Side-chain changes in a helical minibinder against a Dendrobium phytocyanin domain

A loop tyrosine was the landmark of the site studied on this target, a phytocyanin domain-containing protein from Dendrobium. Around it lay a phenylalanine, several glycines and a short helical stretch. The binder was a 71-residue miniprotein that faced the site with two helices.

Target sequence: MAQQRLWVALLVILLLKSKPTESNHYVVGDNEGWTYGVSSWPKGKVFYHNNVLVCMYEAVFNYQAGFHNVVRVNRHEYETCQPNPNSKTYDSGHDELRLKRGMNYFICSVPGHCHDGGMNISINAL

Starting binder: PSPEEELRRTERRFADGFFEQYERNLEAIKRAQGISEEEARAQEREHFRQLRAFFRSRRRAAREARRAAEQ

Predicted starting complex, target first:
């Protein structure tokens, strides 16, 4: 009885401290990364949203720092390629951004890269 | 101007903008990645290769579409 309660308590603690064993990173653009023409990359893929109590789902943006950036935008900003001036700009060369339930929009805000360079993606995360 | 000429103008704008930005950040890039200037210049060359390849593909598609429309 006391030893069984100890084992149950230890198991619960281990489960609460355990990170998900499954890493659910969606590498944007696969081996080519976040670059020109990536807009078609999401086609035919299934995405899940990040739920820290269940599983971690993130989009991973790989690029050379100084060449591109990543801005999370809303639908209107995505459609116009015009991010809010106050939006956080990620420019580290390796950005991991959590997927929210529903539509997620990301662009490169370097002039012309979104509109003419095909550096915009939309992800519906289930 | 033709769609191909517009794409060439766009490519030139991208190339010029990238070169200017890269030159401003060259020392920071070298420091952050722990690479030599030669390695940084190799990255720059690869980026321009990707840029040219993308716009070349776009121009080819535009040319093929125009030929199809002329038949």

All structures and effects on binding were computed, and none was measured. Each trial changed the best binder so far, called the template, and was compared with it. The starting binder was the first template.

The first trial, Q21M, replaced a helix 1 glutamine that hydrogen-bonded to the backbone of target G66. Predicted affinity held about steady, and the template was kept. Methionine made no lasting contact with the target, which suggested that the hydrogen bond was dispensable.

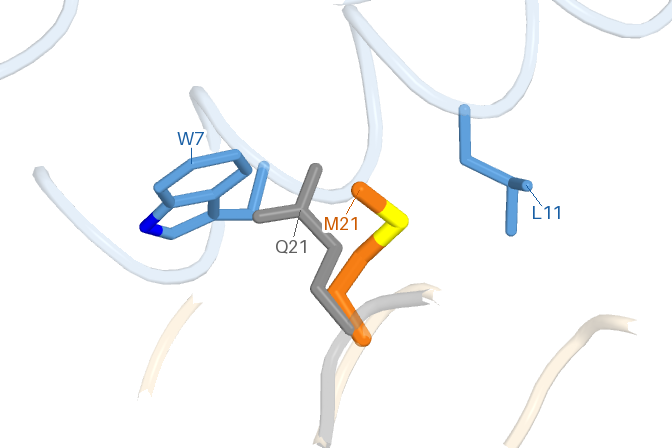
Q21M with target W7 and L11, the old binder laid onto the new pose; close-ups show old side chains in gray, new ones in orange and target residues in blue. Each close-up shows one of several predicted models, with close polar atoms joined by dashes; the text goes by what most predictions agree on, which may be fewer bonds.

F54Q changed a helix 2 phenylalanine that rested against target Y36, G37 and G117. The predicted effect was strongly unfavorable, and the variant could not be placed reliably on the target. Glycines leave backbone exposed for a flat ring to cover, and a flexible, polar amide was probably a poor substitute.

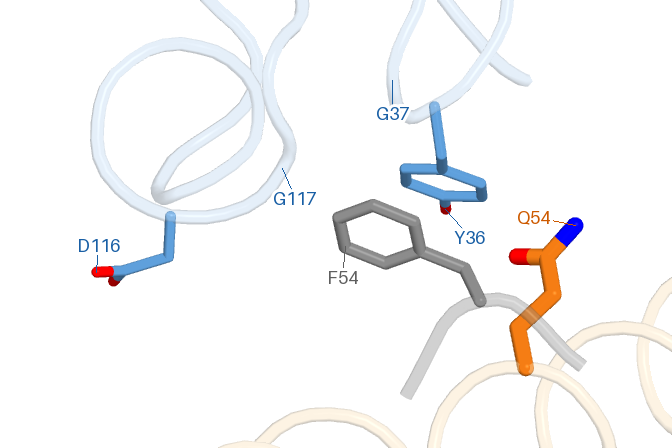
F54Q laid onto the template's pose, with target Y36, G37, D116 and G117.

Q50M+F54W+R58N altered that ring, a glutamine that grazed target T35, and an arginine hydrogen-bonded to the backbone of target D116. The modelled call was strongly unfavorable, with no dependable binding geometry. Tryptophan may have been too bulky, but its effect could not be separated from the others.

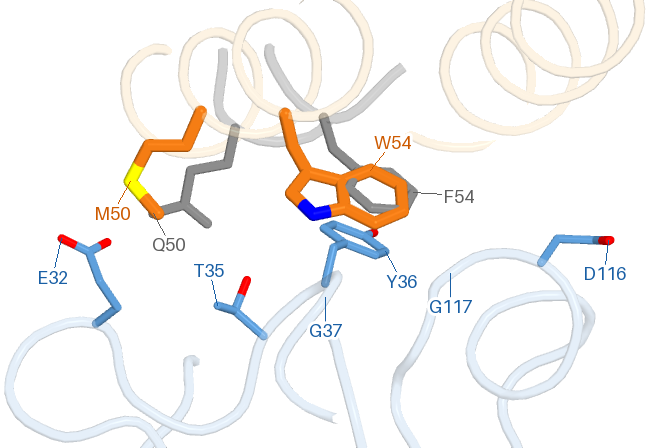
F54W and Q50M with target E32, T35, Y36, G37, D116 and G117.

In Y22L+H47V+F54W, binder Y22 had leaned on target F67, while binder H47 had hydrogen-bonded to target Y36 and touched both rings. Predicted binding was sharply down, and the arrangement of the complex was uncertain. Reshaping so much of the aromatic packing at once may have been more than the site could accommodate.

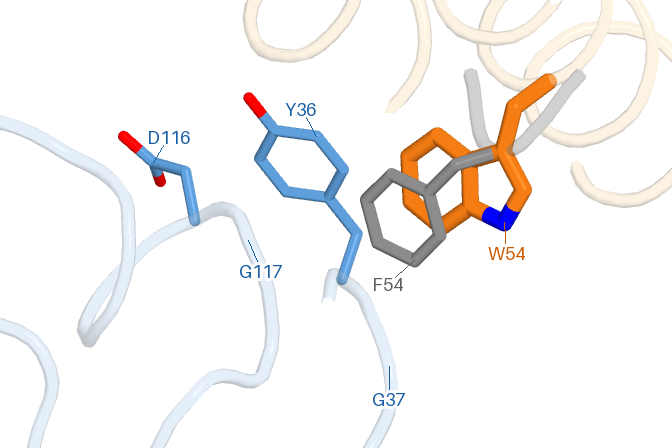
F54W laid onto the template's pose, with target Y36, G37, D116 and G117.

F54A cut the side chain over target Y36, G37 and G117 back to a methyl group. The variant was predicted to bind less tightly than the template and had no well-defined placement. Together with F54Q, this suggested that the ring supplied packing that neither replacement could provide.

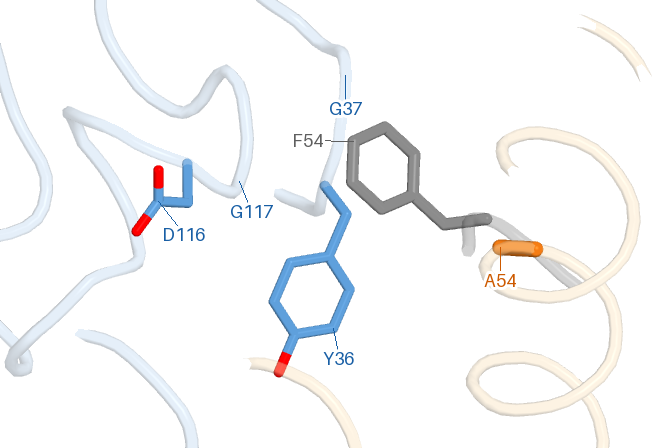
F54A laid onto the template's pose, with target Y36, G37, D116 and G117.

H47A removed the imidazole that hydrogen-bonded to target Y36 and packed against it and F67. Binding was expected to decrease, and the model gave no trustworthy complex. Alanine probably had neither the reach nor the polar group to engage this pair of rings.

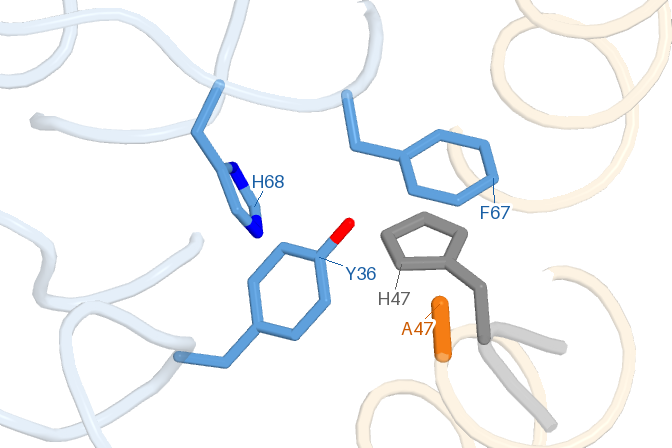
H47A with target Y36, F67 and H68.

F14Y+E44L+F54I changed binder F14, which lay against target Y36, G112, H113, D116 and G117, along with E44, which brushed target F67, and the ring over target Y36, G37 and G117. Computed affinity declined steeply, and the binder's position was unresolved. The missing ring at 54 could have sufficed, leaving the other changes untested on their own.

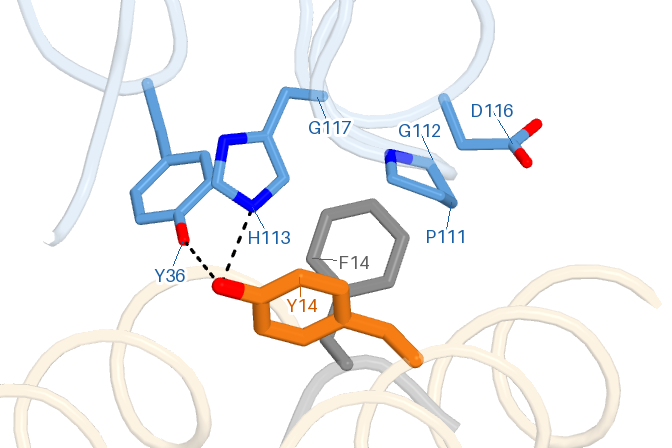
F14Y with target Y36, P111, G112, H113, D116 and G117.

R58I put a branched hydrocarbon in place of the arginine that bonded to the backbone of target D116. The predicted verdict was unfavorable, with no reliable fit. Isoleucine may have suited this polar edge poorly, though the trial did not show whether the lost bond mattered.

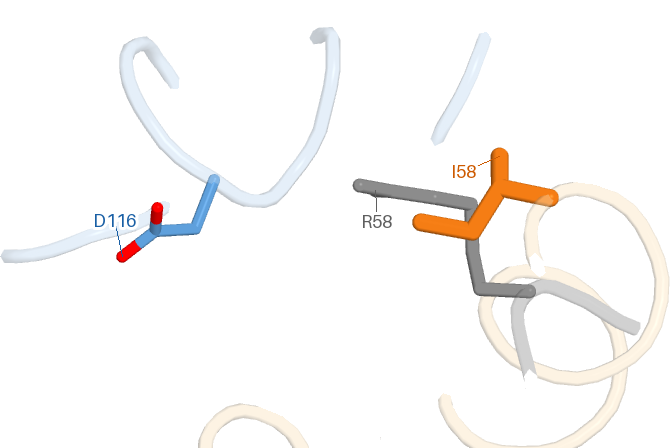
R58I with target D116.

Q33F replaced a helix 1 glutamine that only skimmed target Q64. The modelled call was neutral, and the change was not retained. The new ring settled against target A65, but this small hydrophobic contact apparently added little.

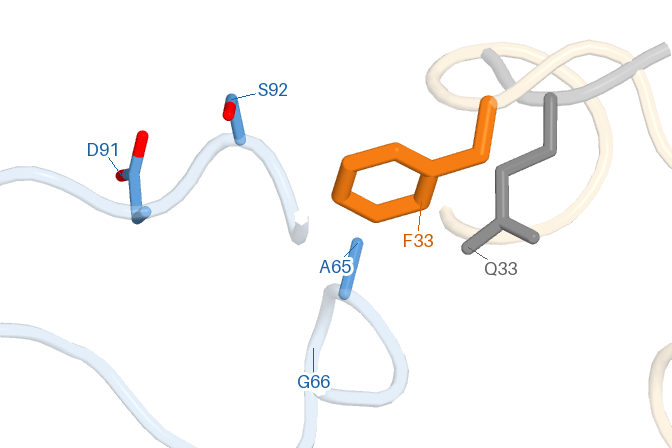
Q33F with target A65, G66, D91 and S92, the old binder laid onto the new pose.

Y22W+H47F+F55E changed the tyrosine on target F67, the histidine bonded to target Y36, and a phenylalanine that scarcely reached target D116. Predicted binding fell a long way, and no convincing complex emerged. Phenylalanine could not make the histidine's hydrogen bond, and glutamate may have repelled target D116, but neither effect was isolated.

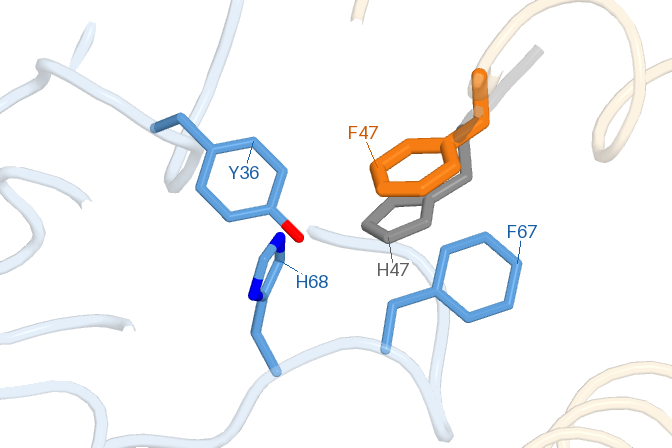
H47F laid onto the template's pose, with target Y36, F67 and H68.

Y22W+F54V+F55Y revisited the binder residues on target F67, on the Y36 and glycine patch, and at the fringe of D116. The variant was modelled as binding less tightly than the template, in an uncertain orientation. This was consistent with a need for a ring at 54, although the accompanying changes may have contributed.

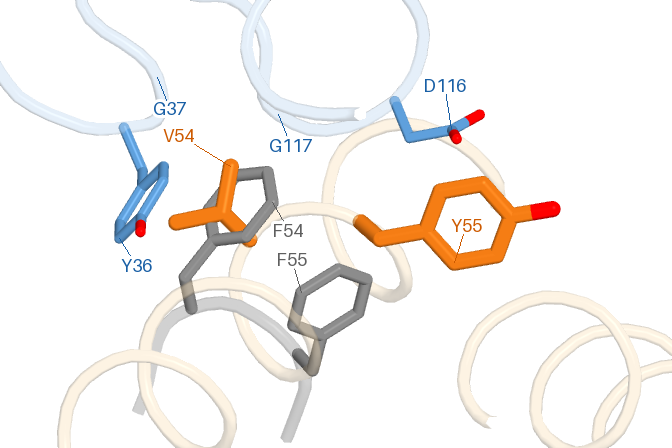
F54V and F55Y with target Y36, G37, D116 and G117.

R58T substituted a short polar residue for the arginine bonded to the backbone of target D116. Binding was expected to stay about level, and the template stood. Threonine held no persistent target contact, so the bond appeared optional. The cost of R58I may instead have reflected its greater hydrophobicity.

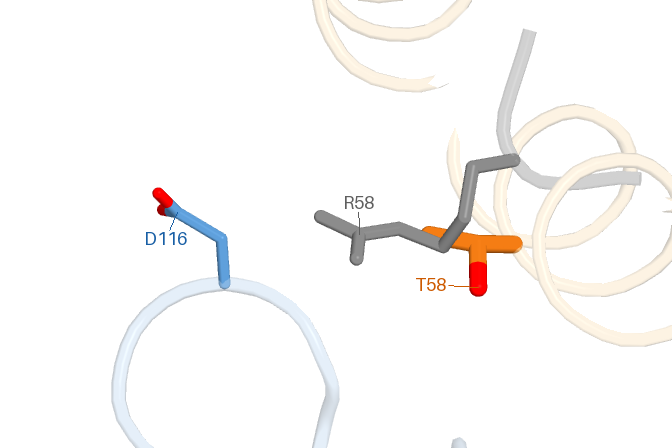
R58T with target D116.

F14L exchanged the helix 1 ring that touched target Y36, G112, H113, D116 and G117 for a smaller aliphatic group. Predicted affinity improved greatly, and the variant became the template. Leucine packed only against target G112 in this model, so added contact did not explain the gain. The ring may have crowded the target's short helix, with leucine allowing a more comfortable fit.

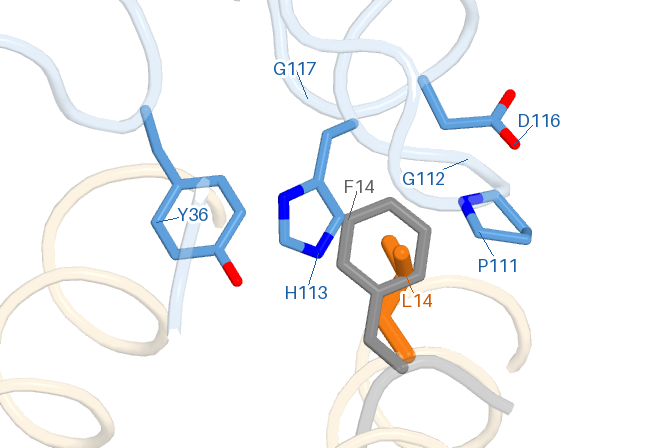
F14L with target Y36, P111, G112, H113, D116 and G117.

Q43I+F54M+F55Y changed a glutamine lying against target Q64 and F67, the ring on target Y36, G37 and G117, and its neighbor at the margin of target D116. The computed verdict was strongly unfavorable, and the complex was poorly defined. Methionine, though hydrophobic, lacks a flat face, which was one plausible cause among the three changes.

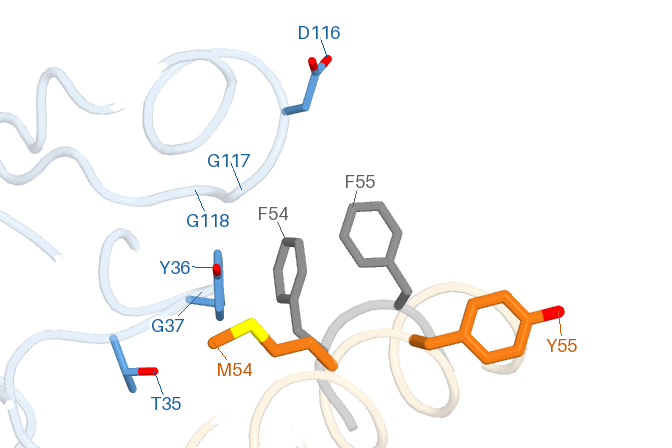
F54M and F55Y laid onto the template's pose, with target T35, Y36, G37, D116, G117 and G118.

F18T+H47E+F54Y replaced a phenylalanine on target F67, the histidine on target Y36 and F67, and the ring on target Y36, G37 and G117. The predicted call was favorable, and all three changes joined F14L in the template. Binder T18 still touched target F67 and now also packed against target H113 and hydrogen-bonded to it. Binder E47 preserved the histidine's contacts and added packing and a hydrogen bond with target H68, while binder Y54 covered the same patch as phenylalanine had.

Elsewhere, binder F19 and E44 came against target F67, and binder Y22 reached target G66. Pairing polar side chains with the target's histidines while keeping a ring at 54 may have explained the gain, but no single change could be credited.

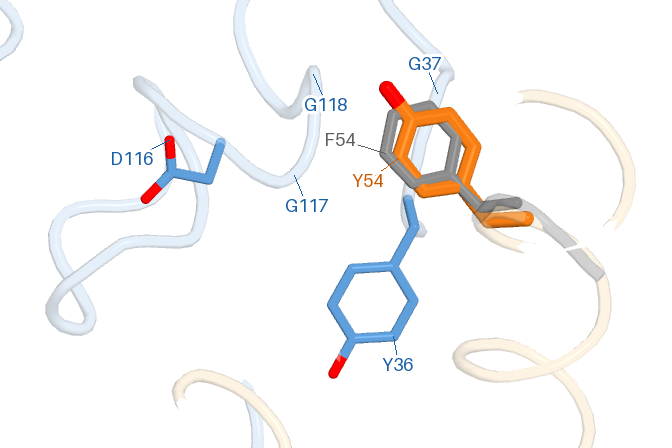
F54Y with target Y36, G37, D116, G117 and G118.

Q43E placed a negative charge on the helix 2 residue that rested on target Q64. Predicted binding was essentially flat, and the change was set aside. Glutamate, similar in shape to glutamine, kept that contact. Binder Q33 lost a hydrogen bond to the backbone of target A65, at no evident net cost.

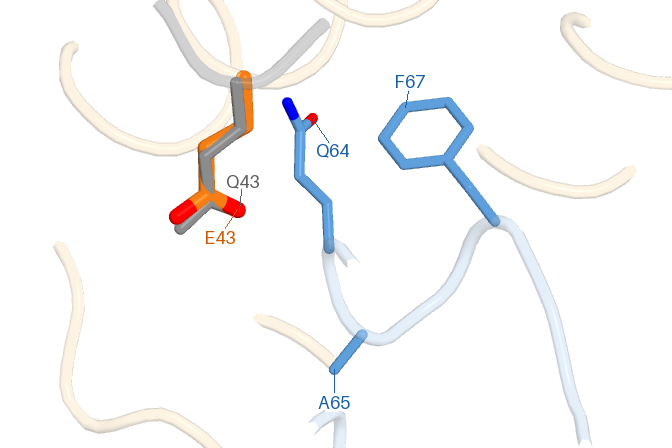
Q43E with target Q64, A65 and F67.

A32E changed a helix 1 alanine that had no sustained contact with the target. The variant was predicted to bind more tightly than the template and replaced it. The glutamate did not engage the target either, and binder Q33 again lost its bond to the backbone of target A65. The contacts did not explain the gain, which may have arisen indirectly through the binder's helix or charge.

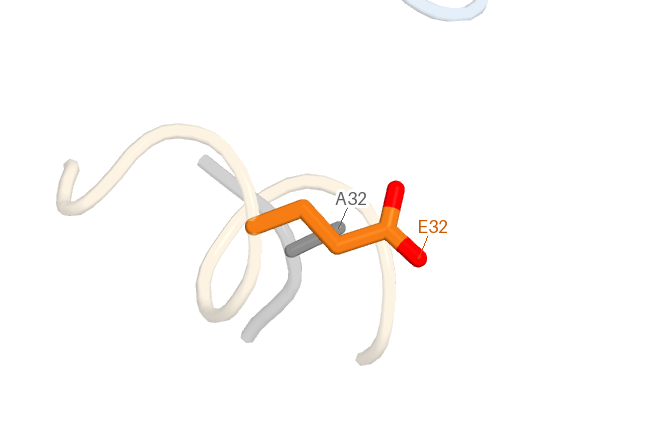
A32E, with no target residue near enough to be drawn.

L14K introduced a positive charge at the leucine that by then packed against target Y36, G112 and H113. Binding was expected to decrease greatly, and the variant found no credible placement. Burying a charged amine in this patch was probably costly, even with target D116 nearby.

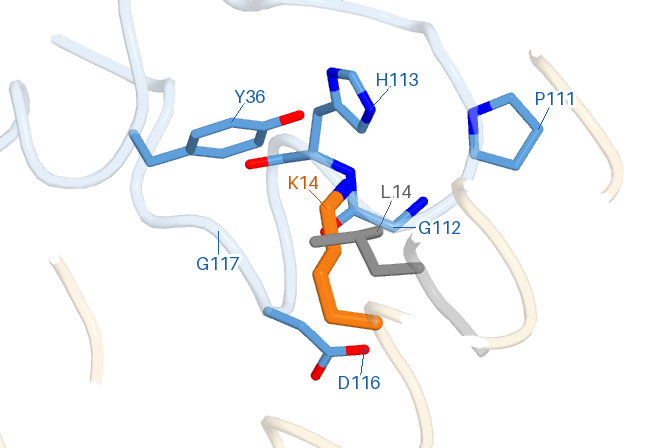
L14K with target Y36, P111, G112, H113, D116 and G117.

The best design overall carried F14L+F18T+A32E+H47E+F54Y. It was predicted to bind far better than the starting binder, with a confidently modelled interface.

Final binder: PSPEEELRRTERRLADGTFEQYERNLEAIKREQGISEEEARAQEREEFRQLRAYFRSRRRAAREARRAAEQ

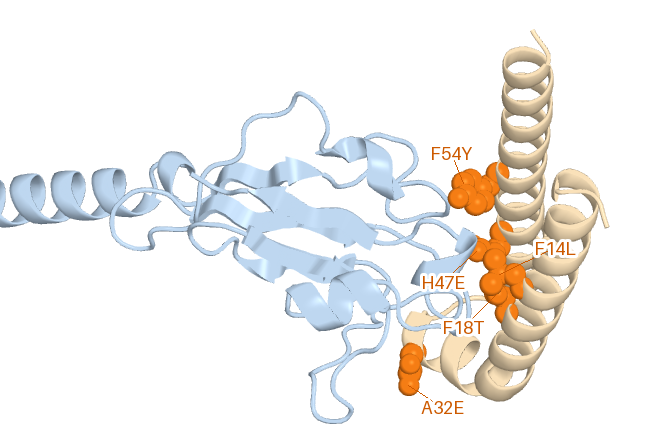
The final complex, with the target in pale blue, the binder in pale orange and side chains that differ from the start as orange spheres.

Taken together, the predictions favored an interface built around target Y36 and F67 and carried chiefly by binder positions 14, 18, 47 and 54. At 14, beside target Y36, G112 and H113, they favored leucine over both the larger phenylalanine and the charged lysine. At 54 they favored phenylalanine or tyrosine lying across target Y36, G37 and G117. At 47 they favored a polar side chain able to bond to target Y36, with glutamate also reaching H68, and threonine at 18 offered a partner for target H113. The support for T18, E47 and Y54 came only from their combination.

Binder Y22 and L51 supplied further packing on target F67 and Y36, respectively. Binder positions 21, 33 and 43 tolerated the single changes tried, 58 accepted threonine, and glutamate was preferred to alanine at 32 for unclear reasons. The predictions argued against lysine at 14, alanine at 47, isoleucine at 58 and loss of the ring at 54. Tryptophan at 22 or 54 also warranted caution, though it was tested only alongside other changes.